The target is a YCII-related domain-containing protein from the leotiomyceta group of fungi, and the sequence used here may be a single domain of it. Its binding site is a helical surface, where nonpolar side chains lie among charged ones, together with a neighboring loop containing glycine and proline.

Target sequence: MAKHEWMVILKDKPNSLAKRMEVRPEHLKNVLEQEKAGFWLLGGASLDEPVQEGQGPKINGSVMLALSETREEVIEKLKQDVYWTKGVWDVEGIHIFPFKSAIRSGL

The binder is a helical miniprotein of 94 residues, with this starting sequence: SKRLEDALDVAETLIVHLKEQIGWSRWMIKQYEKEAAKGSGEGKEGAKAFKKLLASSQKQYESMLKKRERFKKAIPAHAGEKNDDAIVALILNN

Computed backbone of the complex, before any changes:
């Protein structure tokens, strides 16, 4: 079955930063394992402004790129994530759309 | 084995992120303590929350350093094995 790229944009709920950081190690373990399985191609935090020296990042959400057969499979993977189950993400405002990569470089 | 090598790579990546989170937690504590000194109840609660996060992050960081070393040892010891799931699980749970 053909796999497609799916861009995912999720904002965090208001006042969720402390909870996000509390559960972040579990979230990272999950998405790193799924990246090794070939599901997540890219992932990171969206910010209110660029990272500034000597300050913590001003995280406001998540941006991820999935490789999956269907949009529904992407939603199921997101529902398993602690950011979904513990209420970090504002899931009512989720954006998921097909994407076609032209370029990608490493970190 | 690929399963053990992937587990090692995940552990090393988590170590980097935990180290960053420790630094960020310390910065957040400083910010909240400044606000608490001005009489902010929000500052007091934030400082308390991020001190708890710092302690938890440090514990997880130290645990992951140990698991990284166990994965490193397991790779040559289990070379050629086709099913490393049990070994990966053993390291992660102990």

Every structure and every effect on binding described here is computed, not measured.

The helical part of the site runs from target Leu17 to Lys36, and the loop from Gly54 to Pro57. The binder's first helix lies along the site, with Asp6 and Asp9 at target Lys36, Leu14 against target Leu28, Lys29 and Leu32, and Trp24 and Trp27 at the loop. Its second helix brings Phe50, Leu53 and Gln60 to the stretch from target Ala18 to Pro25. Substitutions are always in the binder, and each variant is compared with the parent sequence, meaning the best design up to that point.

## Variant 1

Leu14→Glu + Trp27→Ser is predicted to bind more weakly. In the parent, Leu14 rests against target Leu28, Lys29 and Leu32, while Trp27 lies on the loop and hydrogen-bonds to the backbone of target Gly54. The variant cannot be placed reliably, so its contacts are unknown. A charge beside the target's leucines and the loss of a large ring are both plausible costs.

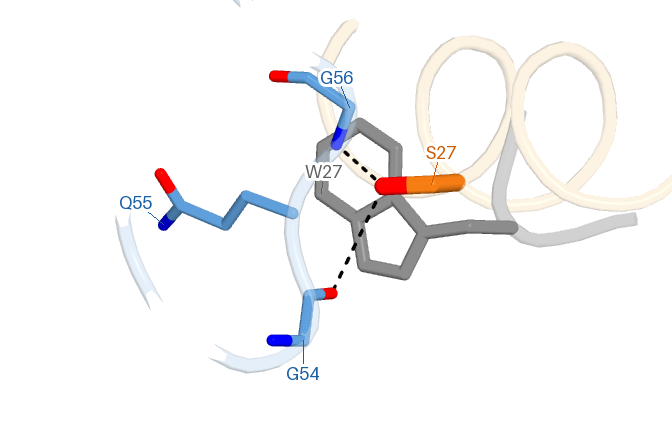
Trp27→Ser beside target Gly54, Gln55 and Gly56, with the old side chain in gray, the new one in orange and target residues in blue. These views use one predicted model apiece and draw its polar contacts as dashes; the text counts only contacts that most of the models share.

## Variant 2

With Asp6→Ser + Phe50→Leu, predicted binding is reduced. The parent's Asp6 touches target Lys36, and Phe50 covers target Ala18 at the opposite end of the site. Both replacements are smaller and may leave gaps, though there is no dependable model of the complex to confirm this.

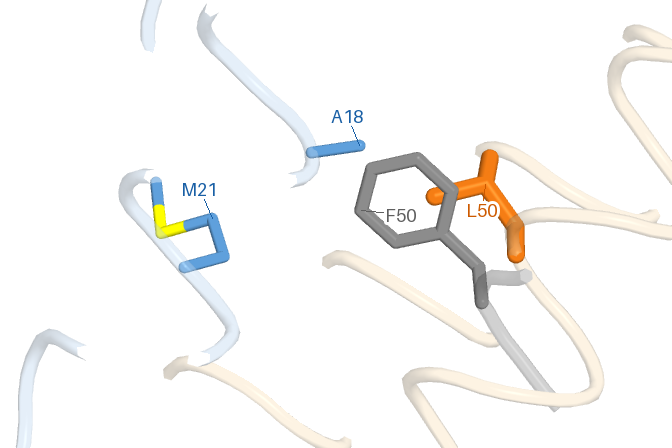
Phe50→Leu near target Ala18 and Met21.

## Variant 3

Leu14→Asn + Gln21→Trp + Trp24→Leu is strongly disfavored by the calculation. Gln21 normally hydrogen-bonds to target Arg24 and the backbone of target Met21, and Trp24 spans from target Leu17 and Met21 to Gly56 and Pro57. The new binding geometry is uncertain. Tryptophan probably cannot reproduce the amide's bonds, and the other two substitutions remove nonpolar surface.

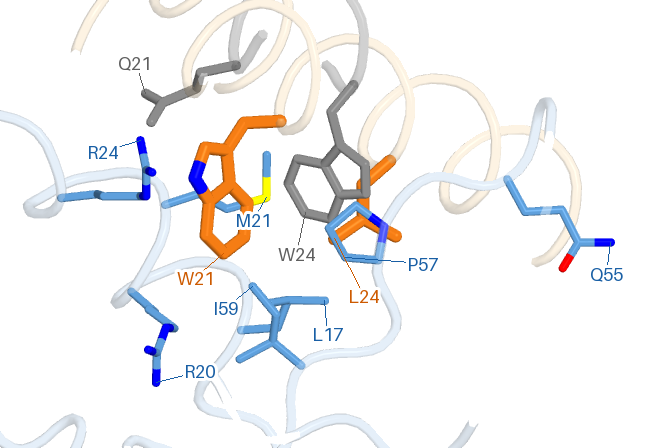
Gln21→Trp + Trp24→Leu among target residues including Leu17, Met21, Arg24 and Pro57.

## Variant 4

The predicted effect of Phe50→Asp + Leu53→Arg is negative. In the parent, this pair on the second helix covers target Ala18, Met21 and Glu22. Arginine might in principle pair with the glutamate, but no trustworthy arrangement emerges. Charged groups are likely poor partners for the alanine and methionine.

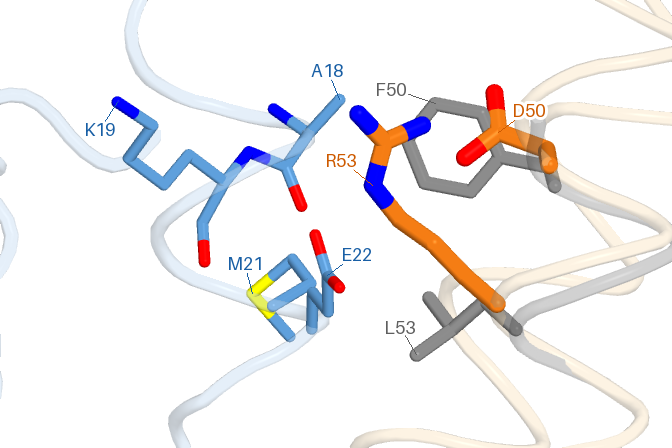
Phe50→Asp + Leu53→Arg, overlaid on the parent's pose, with target Ala18, Lys19, Met21 and Glu22.

## Variant 5

Asp9→Asn + Leu14→Phe is predicted to bind much more weakly. Asparagine lacks the charge with which Asp9 forms a salt bridge to target Lys36, and a rigid ring may not fit where Leu14 meets target Leu28 and Leu32. The complex is too uncertain to inspect, and either change could dominate.

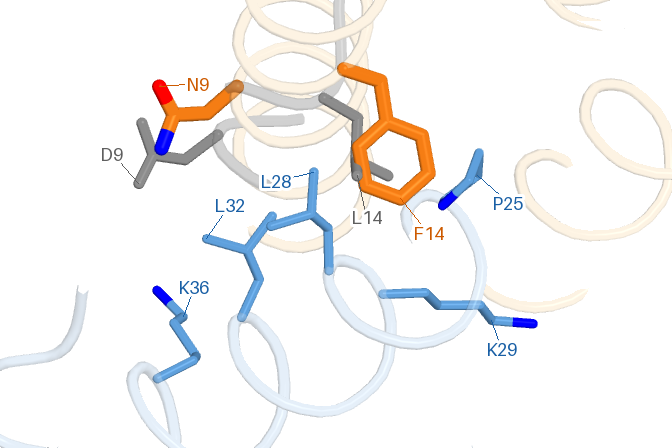
Asp9→Asn + Leu14→Phe with target Pro25, Leu28, Lys29, Leu32 and Lys36.

## Variant 6

The calculation disfavors Val10→Arg + Gln21→Val + Trp27→Leu. A charge replaces the valine that sits on target Leu32, and the side chains that hydrogen-bond to target Met21, Arg24 and Gly54 become purely hydrocarbon. Polarity thus seems mismatched in both directions, although the variant's own contacts remain unresolved.

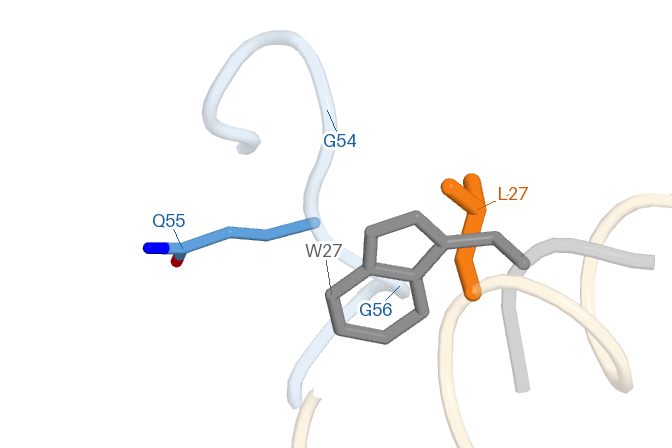
Trp27→Leu beside target Gly54, Gln55 and Gly56.

## Variant 7

His17→Phe leaves predicted binding essentially unchanged. Histidine lies against target Arg24 and Leu28 and hydrogen-bonds to the arginine. Phenylalanine keeps the packing without the bond, and binder Trp27 loses its packing against target Gly54. This suggests that the hydrogen bond is worth little, or that a more hydrophobic ring makes up for it. The parent keeps histidine.

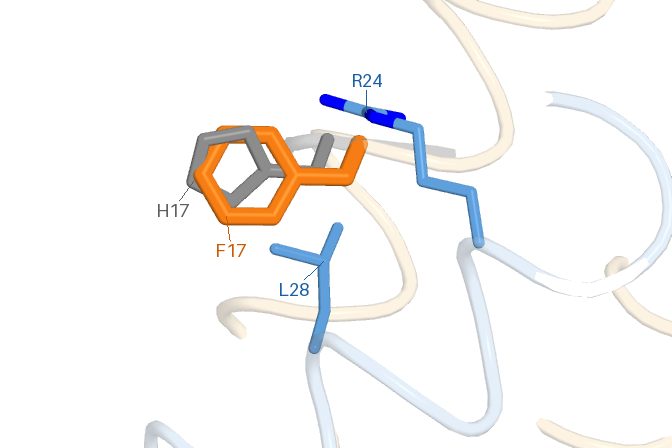
His17→Phe with target Arg24 and Leu28.

## Variant 8

Predicted binding is reduced by Leu14→Ala + His17→Asn + Trp27→Asn. All three side chains shrink, the first two where the parent covers target Leu28 and its neighbors, the third at the loop. Lost packing is a reasonable explanation, but the calculation settles on no reliable placement.

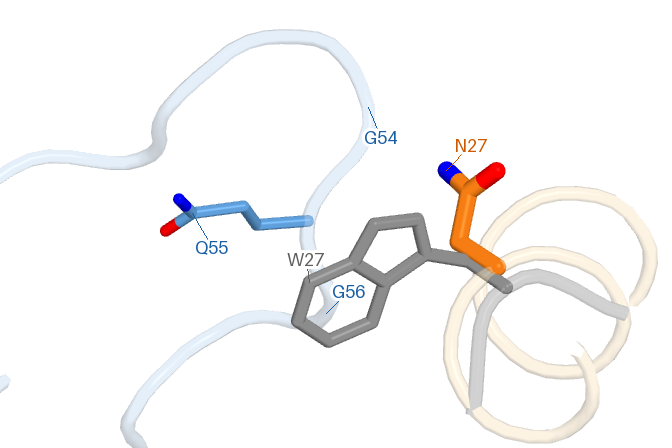
Trp27→Asn next to target Gly54, Gln55 and Gly56.

## Variant 9

Gln21→Glu + Trp24→Leu has a negative predicted effect. Unlike glutamine, charged glutamate cannot donate a hydrogen bond to the backbone of target Met21, even if it could attract target Arg24. Leucine also has less surface than tryptophan for bridging the target's helix and loop. With the bound structure in doubt, these are only chemical inferences.

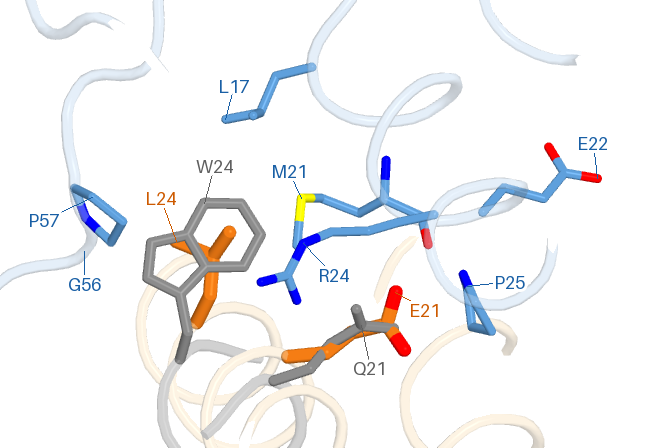
Gln21→Glu + Trp24→Leu with target residues including Met21, Arg24, Gly56 and Pro57.

## Variant 10

Met28→Phe is predicted to bind much more tightly. The methionine makes no consistent contact with the target, whereas phenylalanine reaches target Leu17, Met21, Gly56 and Pro57. Binder Trp27 gives up its packing against target Gly54. The flat, rigid ring appears to fill a nonpolar space between helix and loop, where glycine's lack of a side chain allows a close approach. This variant becomes the parent sequence.

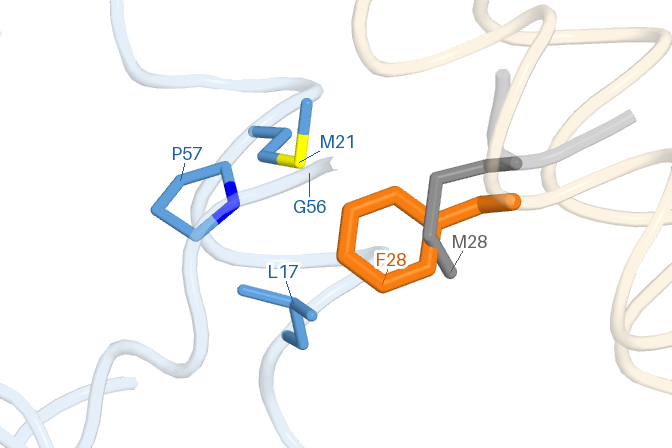
Met28→Phe among target Leu17, Met21, Gly56 and Pro57.

## Variant 11

Phe28→Leu is disfavored by the calculation. The leucine still touches target Leu17 and Met21 but no longer reaches Gly56 or Pro57. Since this is the only substitution, it suggests that hydrophobicity alone is not enough here, and that the side chain must also extend to the loop. Phe28 stays.

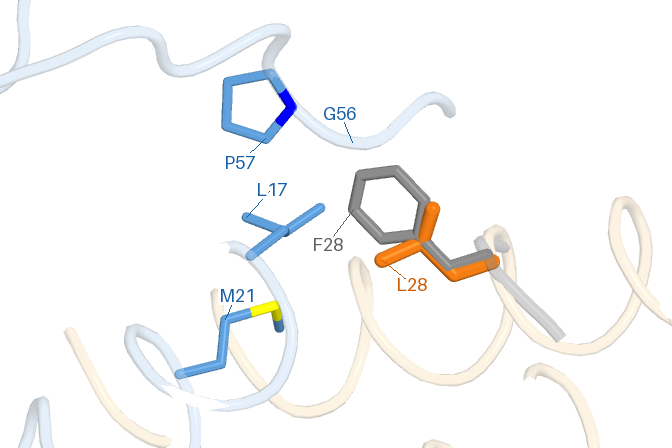
Phe28→Leu among target Leu17, Met21, Gly56 and Pro57.

## Variant 12

With Asp6→Glu + Leu14→Phe + Phe28→His, predicted binding is greatly reduced. The binder shifts on the target. Glu6 loses touch with target Lys36, Asp9 loses its salt bridge, and Val10 leaves target Leu32 and Lys36. Phe14 meets target Pro25 instead of Leu28, Lys29 and Leu32.

His28 keeps target Leu17 and Gly56 and hydrogen-bonds to the backbone of Pro57, but no longer packs against that proline or Met21. New contacts, such as binder Trp27 with target Lys58, apparently cannot offset the release of the first helix's opposite end.

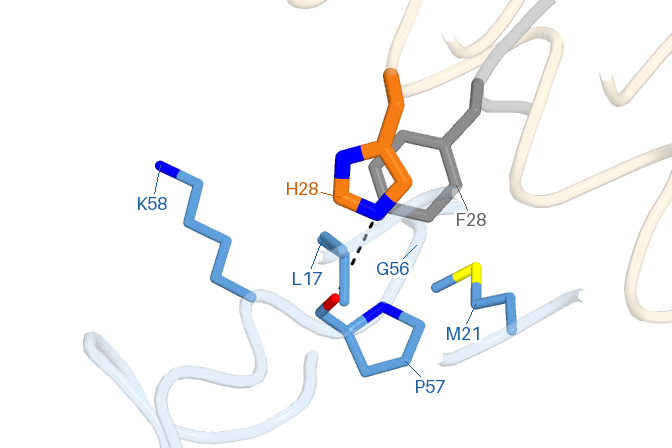
Phe28→His with target Leu17, Met21, Gly56, Pro57 and Lys58.

## Variant 13

The predicted effect of His17→Gln + Trp24→Met is strongly negative. Glutamine preserves histidine's contacts with target Arg24 and Leu28. Methionine keeps target Met21 and Pro57 but loses Arg24 and Gly56, which Trp24 touches in this parent. Binder Phe28 also slips off target Met21, and Leu14 off target Lys29, although Trp27 regains its bond to target Gly54. The contacts point to position 24 as the likelier cause.

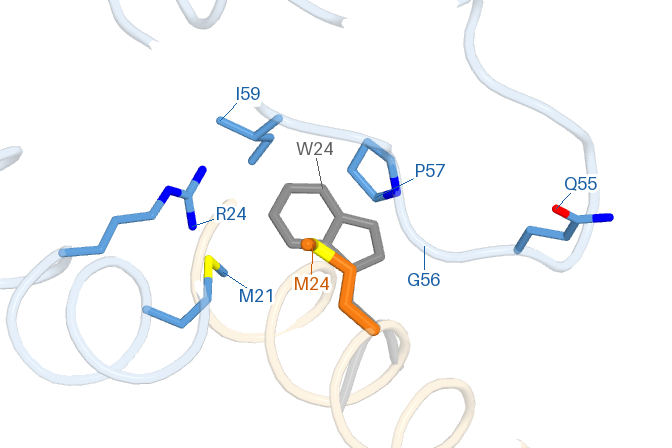
Trp24→Met with target residues including Met21, Arg24, Gly56 and Pro57.

## Variant 14

Leu14→Gln + His17→Trp + Trp27→Ser is predicted to bind more weakly. Gln14 only grazes target Pro25 and Lys29. Trp17 covers target Leu28 and Leu32 but loses the side-chain bond to Arg24, while Ser27 hydrogen-bonds to the backbone of target Gly54. Binder Glu20 gains a salt bridge to target Arg24, yet packing thins at target Met21 and Lys36. The new polar contacts seem not to repay the lost packing.

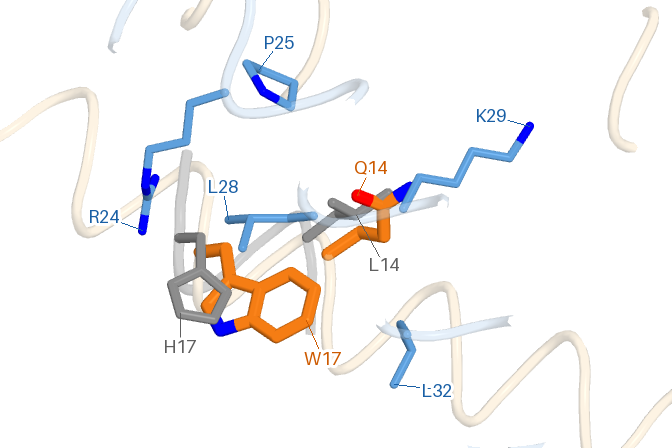
Leu14→Gln + His17→Trp with target Arg24, Pro25, Leu28, Lys29 and Leu32.

## Variant 15

Predicted binding is improved by Leu14→Met + Met64→Tyr. Met14 retains target Leu28, Lys29 and Leu32 and adds Pro25, as a longer, flexible nonpolar chain can. Position 64, previously without a stable contact, now brushes target Lys29. Some packing by other binder residues at target Met21 and Arg24 is lost. Met14 looks like the larger contributor, but neither change is tested alone, and both pass into the parent sequence.

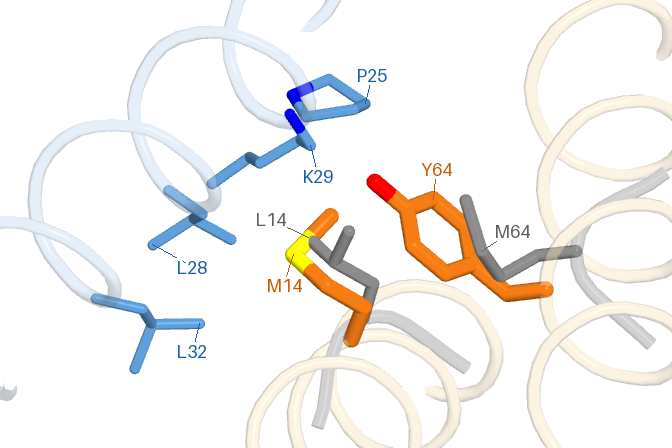
Leu14→Met + Met64→Tyr with target Pro25, Leu28, Lys29 and Leu32.

## Variant 16

Val10→Ile + Leu53→Ile + Leu92→Met is favored by the calculation. Ile10, one carbon larger than valine, keeps target Leu32 and Lys36 and adds Glu33. Ile53 touches target Ala18, Met21 and Glu22, where the parent's leucine touches only Met21. Binder Phe50 also gains target Met21, while His17 loses its hydrogen bonds to target Arg24. Position 92, on the third helix, makes no lasting contact before or after. Broader packing plausibly explains the gain, and all three substitutions are carried forward.

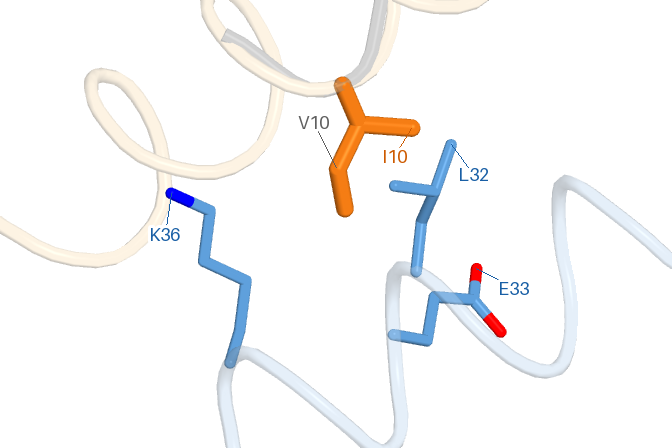
Val10→Ile beside target Leu32, Glu33 and Lys36.

## Variant 17

The predicted effect of His17→Gln is roughly neutral. Glutamine keeps the contact with target Leu28 and restores a hydrogen bond to target Arg24. As in variant 7, that bond seems to matter little, perhaps because water can satisfy the same groups. The parent sequence stays as it is.

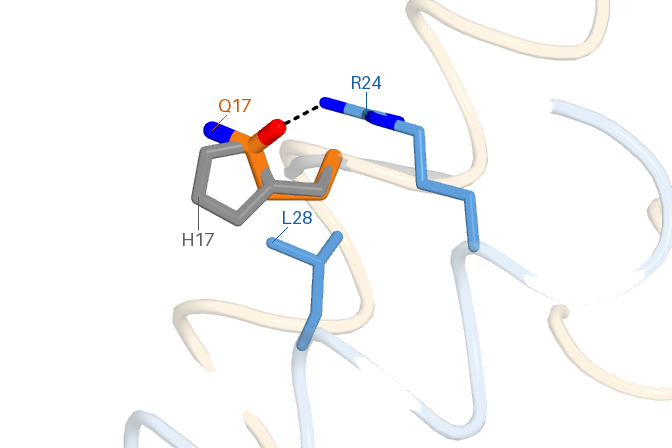
His17→Gln with target Arg24 and Leu28.

## Variant 18

With His17→Gln + Trp24→Ile + Trp27→Arg, predicted binding is about unchanged. Gln17 again bonds to target Arg24. Ile24 keeps only target Pro57, losing Met21, Arg24 and Gly56. However, Arg27 lies along target Gly54 and Gln55 and hydrogen-bonds to the latter's backbone. Binder Gln31 gains target Gln55 and a backbone bond to Gly56, and Gln21 gains target Pro25. These additions may compensate for the smaller residue at 24, which would explain the contrast with variant 13. The substitutions are not kept.

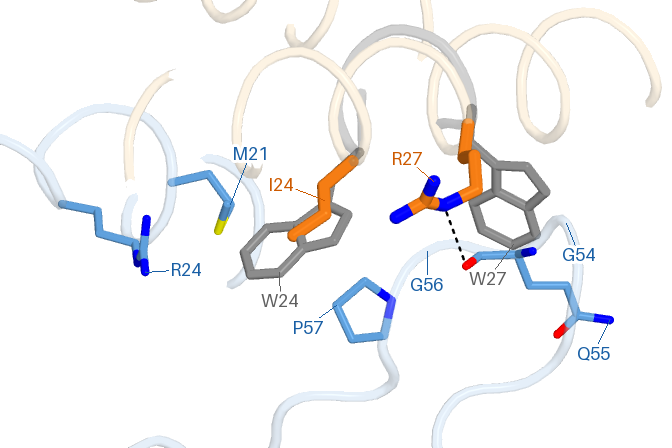
Trp24→Ile + Trp27→Arg with target Met21, Arg24 and Gly54 through Pro57.

## The resulting design

The best design overall is variant 16, which is predicted to bind much more tightly than the start. It carries Val10→Ile + Leu14→Met + Met28→Phe + Leu53→Ile + Met64→Tyr + Leu92→Met.

Final sequence: SKRLEDALDIAETMIVHLKEQIGWSRWFIKQYEKEAAKGSGEGKEGAKAFKKILASSQKQYESYLKKRERFKKAIPAHAGEKNDDAIVALIMNN

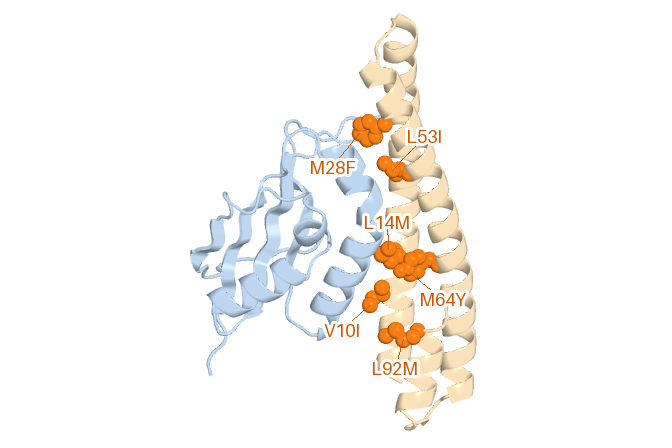
The whole final complex, with the target in pale blue, the binder in pale orange and side chains that differ from the start as orange spheres.

## What this target wants from a binder

The predictions favor aromatic side chains between the target's helix and loop. The clearest case is binder Phe28, against target Leu17, Gly56 and Pro57, which outperforms both methionine and leucine in single substitutions. Trp24 and Trp27 cover the adjoining surface, and their replacement is tolerated only in a variant that gains several new loop contacts.

Along the target's helix, the predictions favor nonpolar packing: binder Ile10 and Met14 around target Leu32, and binder Phe50 and Ile53 over target Ala18 and Met21. The favored designs also keep Asp9 paired with target Lys36, and the Gln21 amide bonded to target Met21 and Arg24. These preferences come from combined substitutions, so each is less certain. Binder position 17 is permissive, with phenylalanine or glutamine doing about as well as histidine.

The calculations argue against polar, very small or aromatic residues at binder position 14, charges at 10, 50 and 53, and smaller side chains at the loop without compensation. Overall, they favor well-fitted nonpolar contact more consistently than an extra hydrogen bond or salt bridge.